# Mutating an antibody Fv against a TRASH domain-containing protein

The target was a TRASH domain-containing protein with this sequence: MVENGMTVNVKFKEPRVIGECAGCGGEIVEGETIVEFPDGLMIHYDRYCAMAFCLESGERKTVWK

The starting design was an antibody Fv: VH: QVQLQESGPGLVKPSETLSLTCSVSGGSVRSYSWTWIRQPPGKGLEWVGYIYRSGRAYYNPSLKSRITISVAPSKNHFSLELTSMTAADTAVYYCARGESPGSPPLEYWGQGTLVTVSS VL: DIVMTQSPVSLPVTPGEPASISCNSSQSLLRGKRSYDLDWYLQKPGQSPKLMIYLVFIRSFGVPDRFSGSGSGTDFTLKISRVEAEDVGVYYCMQNLKNSYTFGPGTRVDIK

A model of the two together, with the target as the first chain:
Amino acid sequence: MVENGMTVNVKFKEPRVIGECAGCGGEIVEGETIVEFPDGLMIHYDRYCAMAFCLESGERKTVWK
Amino acid sequence: QVQLQESGPGLVKPSETLSLTCSVSGGSVRSYSWTWIRQPPGKGLEWVGYIYRSGRAYYNPSLKSRITISVAPSKNHFSLELTSMTAADTAVYYCARGESPGSPPLEYWGQGTLVTVSS
Amino acid sequence: DIVMTQSPVSLPVTPGEPASISCNSSQSLLRGKRSYDLDWYLQKPGQSPKLMIYLVFIRSFGVPDRFSGSGSGTDFTLKISRVEAEDVGVYYCMQNLKNSYTFGPGTRVDIK
Repeated sequence: MVENGMTVNVKFKEPRVIGECAGCGGEIVEGETIVEFPDGLMIHYDRYCAMAFCLESGERKTVWK
Repeated sequence: QVQLQESGPGLVKPSETLSLTCSVSGGSVRSYSWTWIRQPPGKGLEWVGYIYRSGRAYYNPSLKSRITISVAPSKNHFSLELTSMTAADTAVYYCARGESPGSPPLEYWGQGTLVTVSS
Repeated sequence: DIVMTQSPVSLPVTPGEPASISCNSSQSLLRGKRSYDLDWYLQKPGQSPKLMIYLVFIRSFGVPDRFSGSGSGTDFTLKISRVEAEDVGVYYCMQNLKNSYTFGPGTRVDIK
């Protein structure tokens, strides 16, 4: 940033990346609500990310009577 | 309820820059990732690019030197600029929101706007 | 680059009959150990595309249970157990692995 007679037009500050969602693989940024697990994994607080995490972490199967 | 609406010129001259805007209602452009898709008349869908909430953008490699995607939070818009337009760029342009803050699936789509490149 | 293919190109159907659409990727769509980044979209005539299936298997909200997805690796299938007239349109698969997304070329489903 240059101070001497030059104006930097800062419209918004991009949020800092904190980590990666273990569900969707996307960025987790400062200020987001997340779910953190005991082993330190994080996911976005979102139904898609929860389902993606469950499918990655578990085994999809049909249960029998 | 999230709604998306594309706006911009319907006609662009060859070699000029296309500028499109997607207006977002029912949510904040800062909360998700935002996507542009296009469809030439009578043809299939082609991903153009998307922008993460971090400001990082990812572009279709076949177009990436000509694409800029950006967010305008004060207006709750995101936009597409595509430079050096040719007849091959004539298409319906859609904006879409990824379901997850970080990636697809693309649950919300605009109505699409036809952009014709004509001399 | 991941190349996506679909078959058939055109699928004439009779209402009440089953239908099956294939999607193939040039490389595995496995993201981690178990999940695949493959979605299905339907574009009805004159409309924007609509999400039908995501993560290979999961029906989007409001999608009837006659639609089901299956597959793994490079080979994926969308099935309609009993086709209805409202199911006509173009079906696209889409891979969303690694920040570079690719649609398949589409399968047109029409009533005979």

All structures and binding effects here were computed, and would need experiments to confirm them. Numbering runs sequentially along each chain. Binder residues are labelled VH or VL, and unlabelled residues belong to the target.

At the start, CDR-H2 faced an acidic patch, where VH Arg53 formed a salt bridge with Glu32 and VH Tyr52, Ser54 and Arg56 met the strand residue Glu27. CDR-H3 lay across Cys24, His44, Asp46, Arg47 and Tyr48. CDR-L2 covered the helical face formed by Tyr48, Met51, Ala52 and Leu55, while CDR-L1 hydrogen-bonded to Glu56 and the backbone of Gly23. This design served as the first lead.

1. Think of VH S100G as a predicted downgrade to binding. VH Ser100, in CDR-H3, had rested against Cys24 and Tyr48. Glycine removes the side chain and frees the backbone, but the variant could not be placed reliably on the target, so the cause stayed unclear. The starting design remained the current lead.

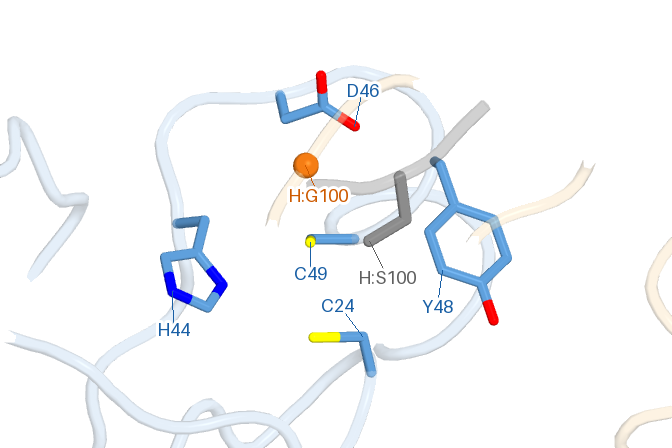
VH S100G near target Cys24, Asp46 and Tyr48, with the old side chain gray, the new one orange and target residues blue. Each close-up shows one of several predicted models, with close polar atoms joined by dashes; the description keeps to bonds found in a majority of the models.

2. The VL G32N and D37R variant was modelled as a stronger binder than the current lead. In CDR-L1, VL Gly32 had only grazed Glu56, whereas asparagine settled against it. VL Asp37 had lacked a steady partner, but arginine hydrogen-bonded to the Gly23 backbone. VL Arg31 also gained a salt bridge with Glu20, while VH Glu107 lost its bridge to Arg47. Swapping negative charge for positive plausibly suited this acidic surface, although neither mutation was tested alone. Both were carried forward.

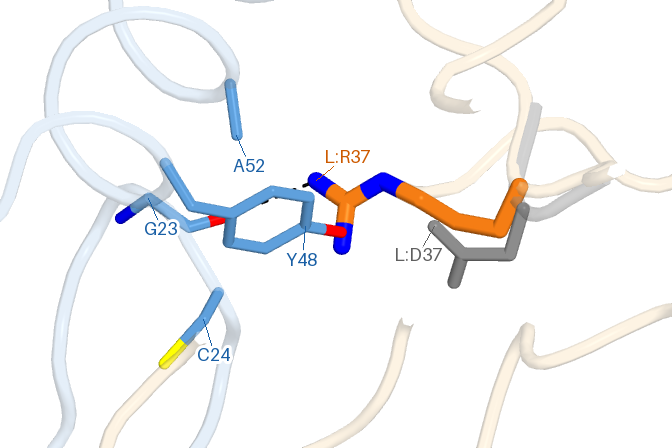
VL D37R with target Gly23, Cys24, Tyr48 and Ala52.

3. With VH Y52K and VL F57L, predicted binding weakened. VH Lys52 touched Glu27 as the tyrosine had, without forming a salt bridge, and VH Arg56 lost its bridge to that glutamate. In CDR-L2, leucine kept the phenylalanine's contact with Arg60. Placing a positive charge near an acid evidently did not guarantee pairing. Both mutations were dropped.

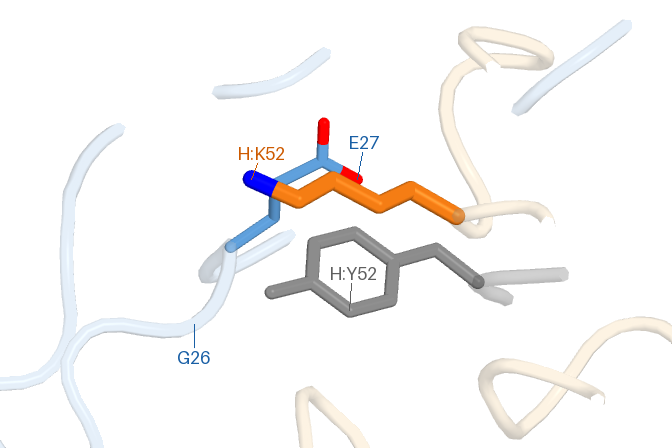
VH Y52K beside target Gly26 and Glu27.

4. Computed binding after VH Y32H, R53K and G102S was about the same. VH position 32, in CDR-H1, had no steady contact as either residue. VH Lys53 preserved the arginine's salt bridge with Glu32, and VH Ser102 leaned on Gly26, which the glycine had only brushed. The interface changed little, and the current lead stayed.

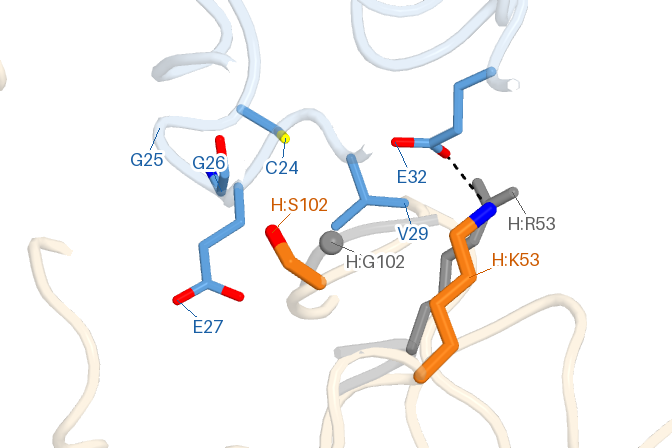
VH R53K and G102S near target Gly26, Glu27 and Glu32.

5. For VH Y52S, P101T and P105A, the predicted call was enhanced binding. VH Tyr52 had simply lain against Glu27, but serine hydrogen-bonded to it, as did the backbone of VH Ser54. A short hydroxyl side chain may fit this carboxylate better than a bulky ring. VH Thr101 touched His44 and Asp46 more lightly than the proline had, and VH Ala105 kept the contact with Tyr48. Nearby, VH Ser100 left Tyr48 and hydrogen-bonded to Asp46. The three mutations shared the credit and entered the current lead.

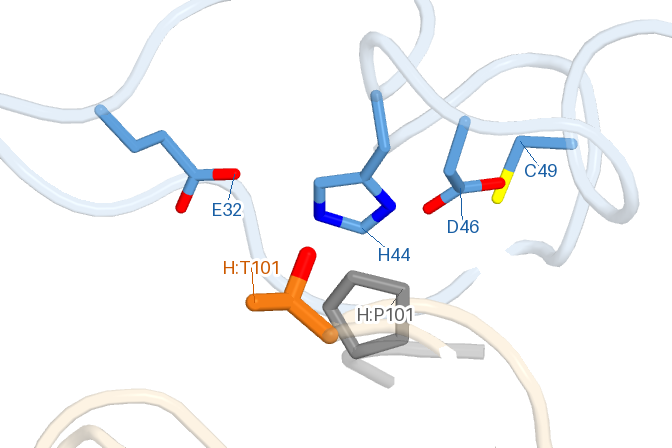
VH P101T among target Glu32, His44, Asp46 and Cys49.

6. With VH S54V and VL S35W applied, binding was expected to be greatly reduced. Each serine had hydrogen-bonded to a glutamate through both backbone and side chain, VH Ser54 to Glu27 and VL Ser35 to Glu56. Valine instead made nonpolar contact with Pro15, Val17 and Glu27, and tryptophan lay against Leu55 and Arg60. The new packing apparently could not repay the lost hydrogen bonds, even with a fresh salt bridge from VL Arg37 to Glu56. Neither mutation was kept.

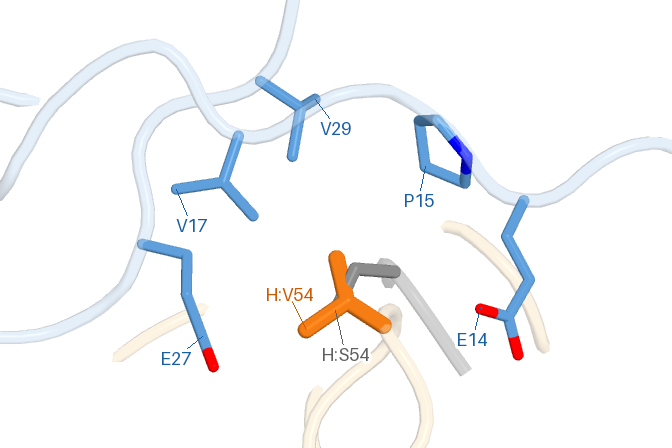
VH S54V near target Pro15, Val17 and Glu27.

7. Think of VH R53K with VL L55T as a large predicted downgrade. VH Arg53 had touched Val29 and paired with Glu32, while VL Leu55 had nestled among Tyr48, Met51, Ala52 and Leu55. No dependable pose emerged. Since the lysine had been tolerated in variant 4, suspicion fell on putting a shorter, polar threonine against the hydrophobic helix face. The current lead stood.

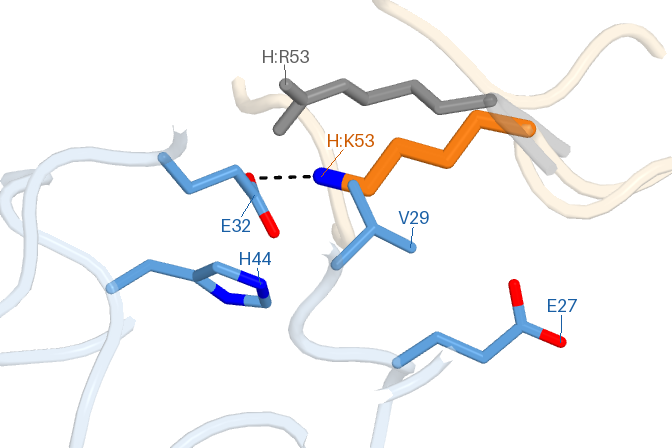
VH R53K with target Glu27, Val29, Glu32 and His44.

8. The VH S54T and VL F57I variant was computed to be a weaker binder than the current lead. Threonine kept a side-chain hydrogen bond to Glu27, but the backbone bond disappeared, as did the bond from VH Ser52. Its extra methyl group may have disturbed this closely fitted loop. VL Ile57 kept the contact with Arg60 and also reached Leu55. The pair was discarded.

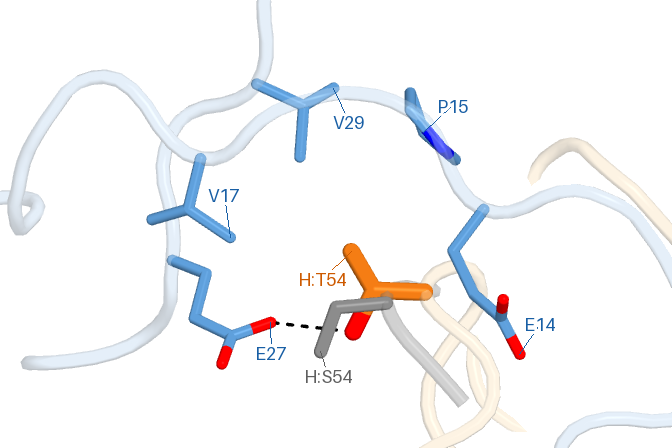
VH S54T near target Pro15, Val17 and Glu27.

9. With VH S100N and G102W, modelled binding weakened. Asparagine stayed against Asp46 but lost the serine's hydrogen bond. Where glycine had made only glancing contacts, tryptophan pressed against Glu27, Glu32 and His44 and hydrogen-bonded to the latter two. Meanwhile, VH Ser54 lost its backbone bond to Glu27, so the large ring may have crowded CDR-H2. Despite the added contacts, the current lead was retained.

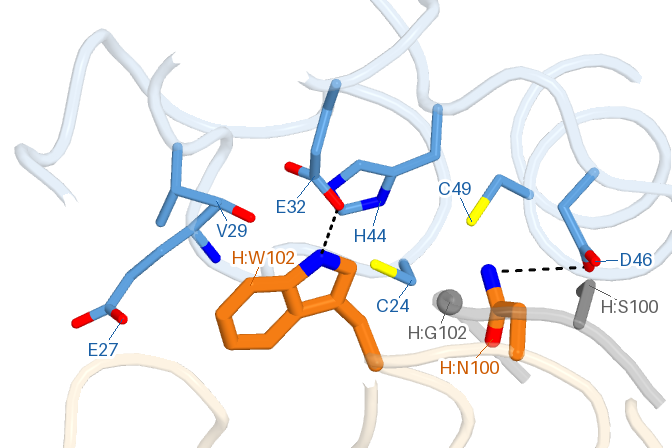
VH G102W and S100N near target Glu27, Glu32, His44 and Asp46.

10. Predicted binding after VH R53K and G102S was stronger. Lysine kept the salt bridge with Glu32 and added hydrogen bonds to His44 and the Glu27 backbone, while VH Ser102, like the glycine, only skimmed the surface. VH Glu99 lost its bridge to Arg47. The same pair had been neutral in variant 4, alongside VH Y32H and before the neighbouring loops changed, so the new surroundings may have let the lysine reach more partners. Both mutations joined the current lead.

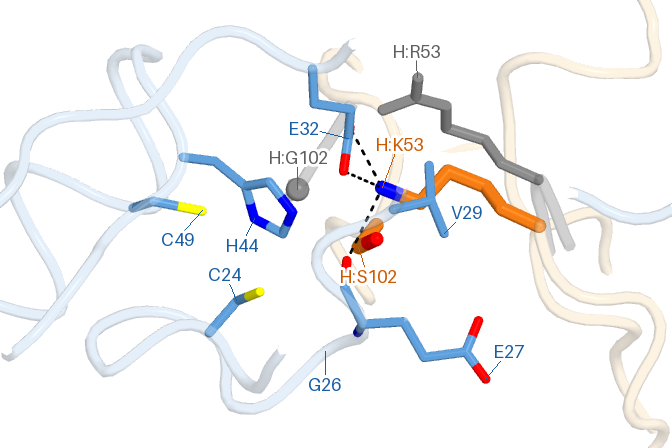
VH R53K and G102S near target Glu27, Glu32 and His44.

11. For VH S100P, VH S103D and VL S35R, the predicted call was sharply reduced binding. The serines had contacted Asp46, Tyr48 and Glu56, respectively, and the variant had no trustworthy pose. Proline restricts the backbone, aspartate adds negative charge against an acidic target, and arginine needs far more room than serine. Any of these could have contributed, and none was kept.

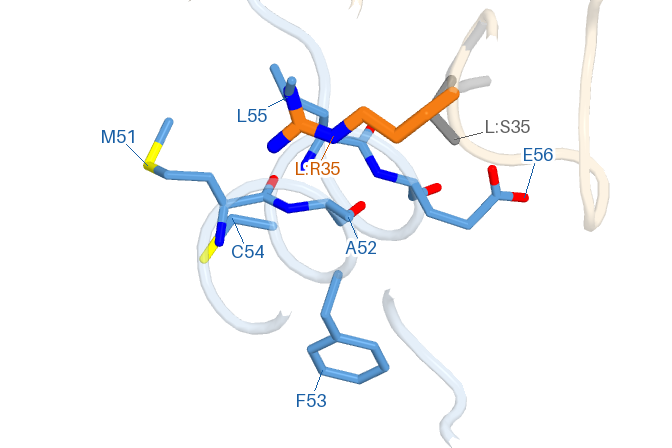
VL S35R near target Leu55 and Glu56, with the variant laid onto the earlier design's pose.

12. With VL K33R and R37K applied, binding was expected to be reduced. VL position 33 kept its backbone hydrogen bond to Glu56, but VL Lys37 bonded to the backbone of Cys24 rather than Gly23. VL Asn32 lost contact with Glu56, and VL Arg34 lost its bond to that residue's backbone. Charge was conserved, so side-chain shape and reach probably mattered. The current lead was unchanged.

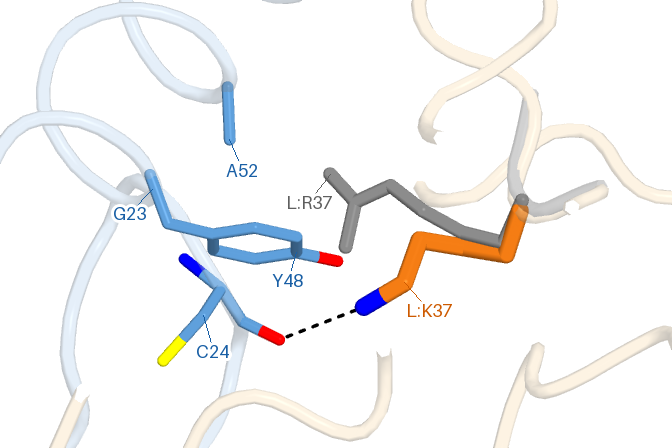
VL R37K beside target Gly23 and Cys24.

13. Think of VH S100Y as a downgrade to predicted binding. Tyrosine spread over Asp46, Arg47 and Tyr48 but gave up the serine's hydrogen bond to Asp46. This lone mutation suggested that bulk at VH position 100 was unhelpful, even when it covered more of the target. It was set aside.

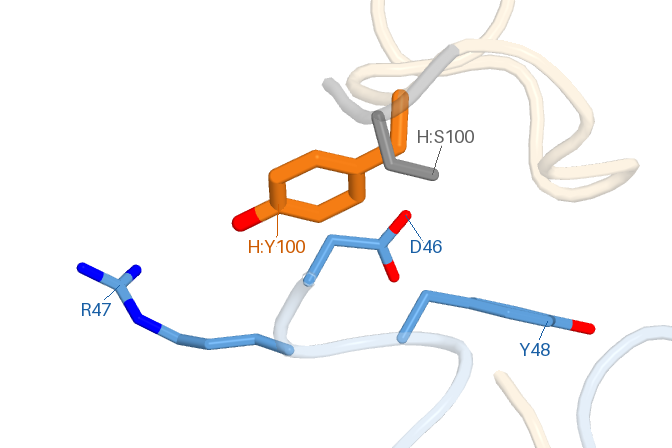
VH S100Y with target Asp46, Arg47 and Tyr48.

14. The VL Y54Q and L55G variant was predicted to be a much weaker binder than the current lead. The framework residue VL Tyr54 had rested on Tyr48, next to VL Leu55 on the helix face. The mutations removed an aromatic ring and a whole aliphatic side chain, and the complex could not be modelled with confidence. As in variant 7, loss of hydrophobic cover was the likely cause. Both were dropped.

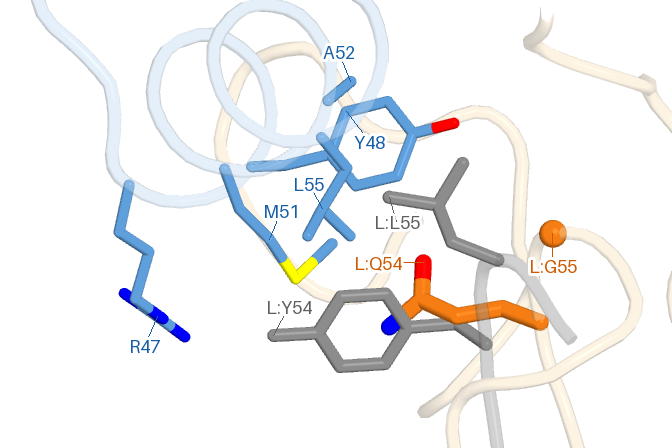
VL L55G and Y54Q facing target Tyr48, Met51, Ala52 and Leu55.

15. With VH S103N, VL S35P and VL F57D, computed binding weakened greatly. VH Asn103 still touched Tyr48, and VL Asp57 traded the phenylalanine's packing for a salt bridge with Arg60. VL Pro35 lay against Ala52 and Leu55, but having neither a hydroxyl nor a backbone NH, it could not keep the serine's bonds to Glu56. VL Lys33 also lost its bond there, and those of VL Arg34 rearranged. Disruption of this network probably outweighed the new salt bridges, including one from VL Arg37 to Glu56. The current lead stayed.

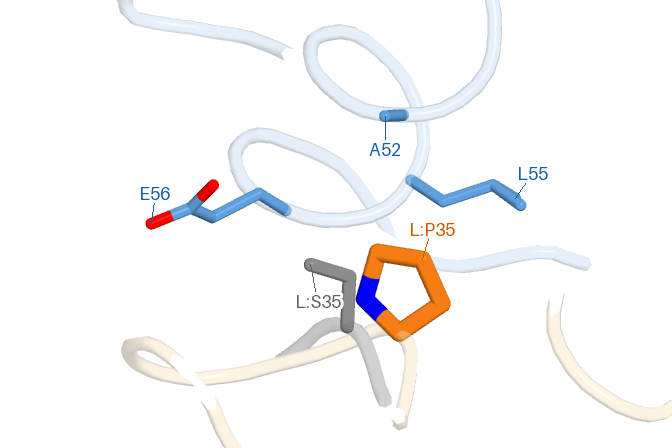
VL S35P near target Ala52, Leu55 and Glu56.

16. Modelled binding after VH S100G was stronger. The serine's hydrogen bond to Asp46 vanished and glycine merely grazed that residue, so the contacts did not explain the gain. The same mutation had fared worse in variant 1, which suggested that extra room or flexibility helped only in the remodelled interface. This variant became the current lead.

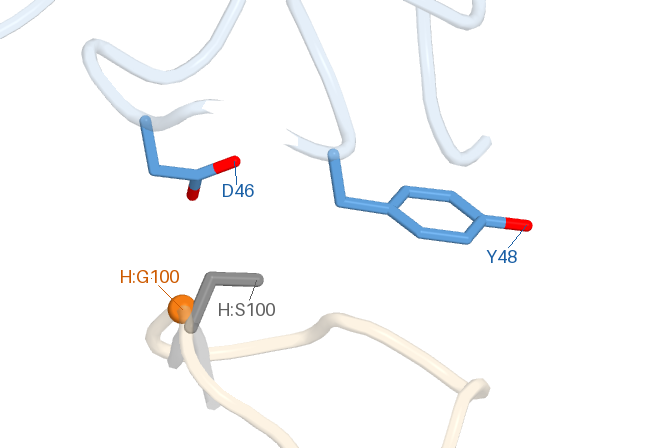
VH S100G with target Asp46 and Tyr48.

17. For VH G100L and S102N, the predicted call was greatly reduced binding. Leucine brought a hydrophobic side chain against the charged Asp46 and Arg47. Asparagine hydrogen-bonded to His44, which the serine had only brushed, while VH Lys53 lost its bonds to Glu27 and its contact with Val29. As in variant 9, enlarging CDR-H3 residues seemed to unsettle CDR-H2. Neither mutation was kept.

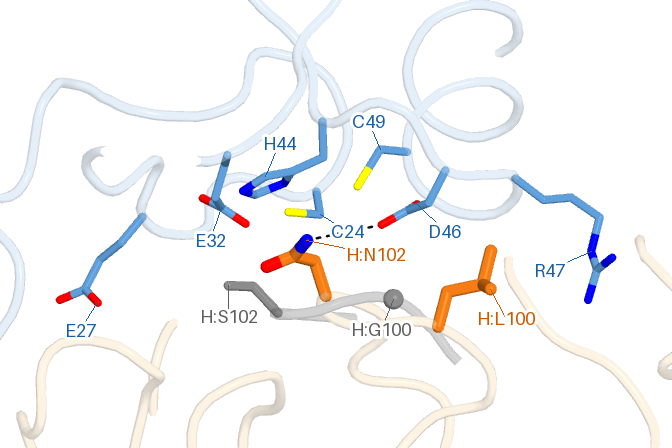
VH S102N and G100L near target Glu27, His44, Asp46 and Arg47.

The best design overall was variant 16, which carried VH Y52S, R53K, S100G, P101T, G102S and P105A, together with VL G32N and D37R. It was predicted to bind far better than the start, with a confidently modelled interface.

Its sequence was: VH: QVQLQESGPGLVKPSETLSLTCSVSGGSVRSYSWTWIRQPPGKGLEWVGYISKSGRAYYNPSLKSRITISVAPSKNHFSLELTSMTAADTAVYYCARGEGTSSPALEYWGQGTLVTVSS VL: DIVMTQSPVSLPVTPGEPASISCNSSQSLLRNKRSYRLDWYLQKPGQSPKLMIYLVFIRSFGVPDRFSGSGSGTDFTLKISRVEAEDVGVYYCMQNLKNSYTFGPGTRVDIK

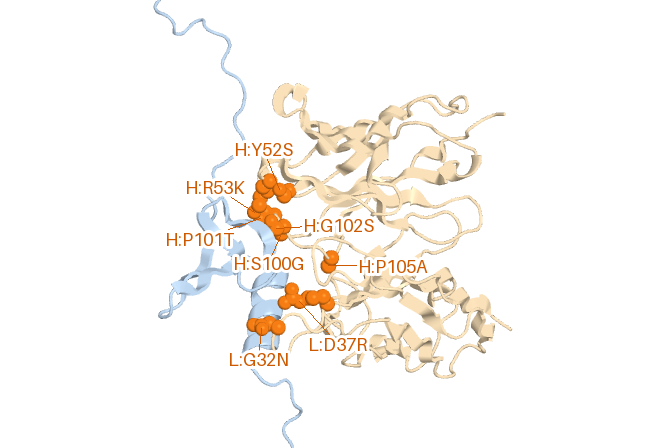
The whole final complex, with the target pale blue, the binder pale orange and side chains that differ from the start as orange spheres.

For this target, the predictions favored polar contacts at two acidic sites, with hydrophobic cover over the helix. At Glu27 and Glu32, they favored small hydrogen-bond donors at VH 52 and 54, both serine, flanking a lysine at VH 53. At Glu56, they favored an intact CDR-L1 network from VL Asn32 to Ser35, with VL Arg31 reaching Glu20 and VL Arg37 reaching the Gly23 backbone. The helix face from Tyr48 to Leu55 was best served by aromatic and aliphatic side chains at VL 54, 55, 57 and 58, while CDR-H3 did best with small residues at VH 100 and 102.

The predictions disfavored bulk at those CDR-H3 positions, replacement of VH Ser54 or VL Ser35, and loss of hydrophobic surface at VL Leu55 or Phe57. Most of this evidence came from combined mutations, so individual assignments remained inferences. Extra contacts often accompanied weaker predicted binding when they came at the expense of the hydrogen bonds to Glu27 or Glu56.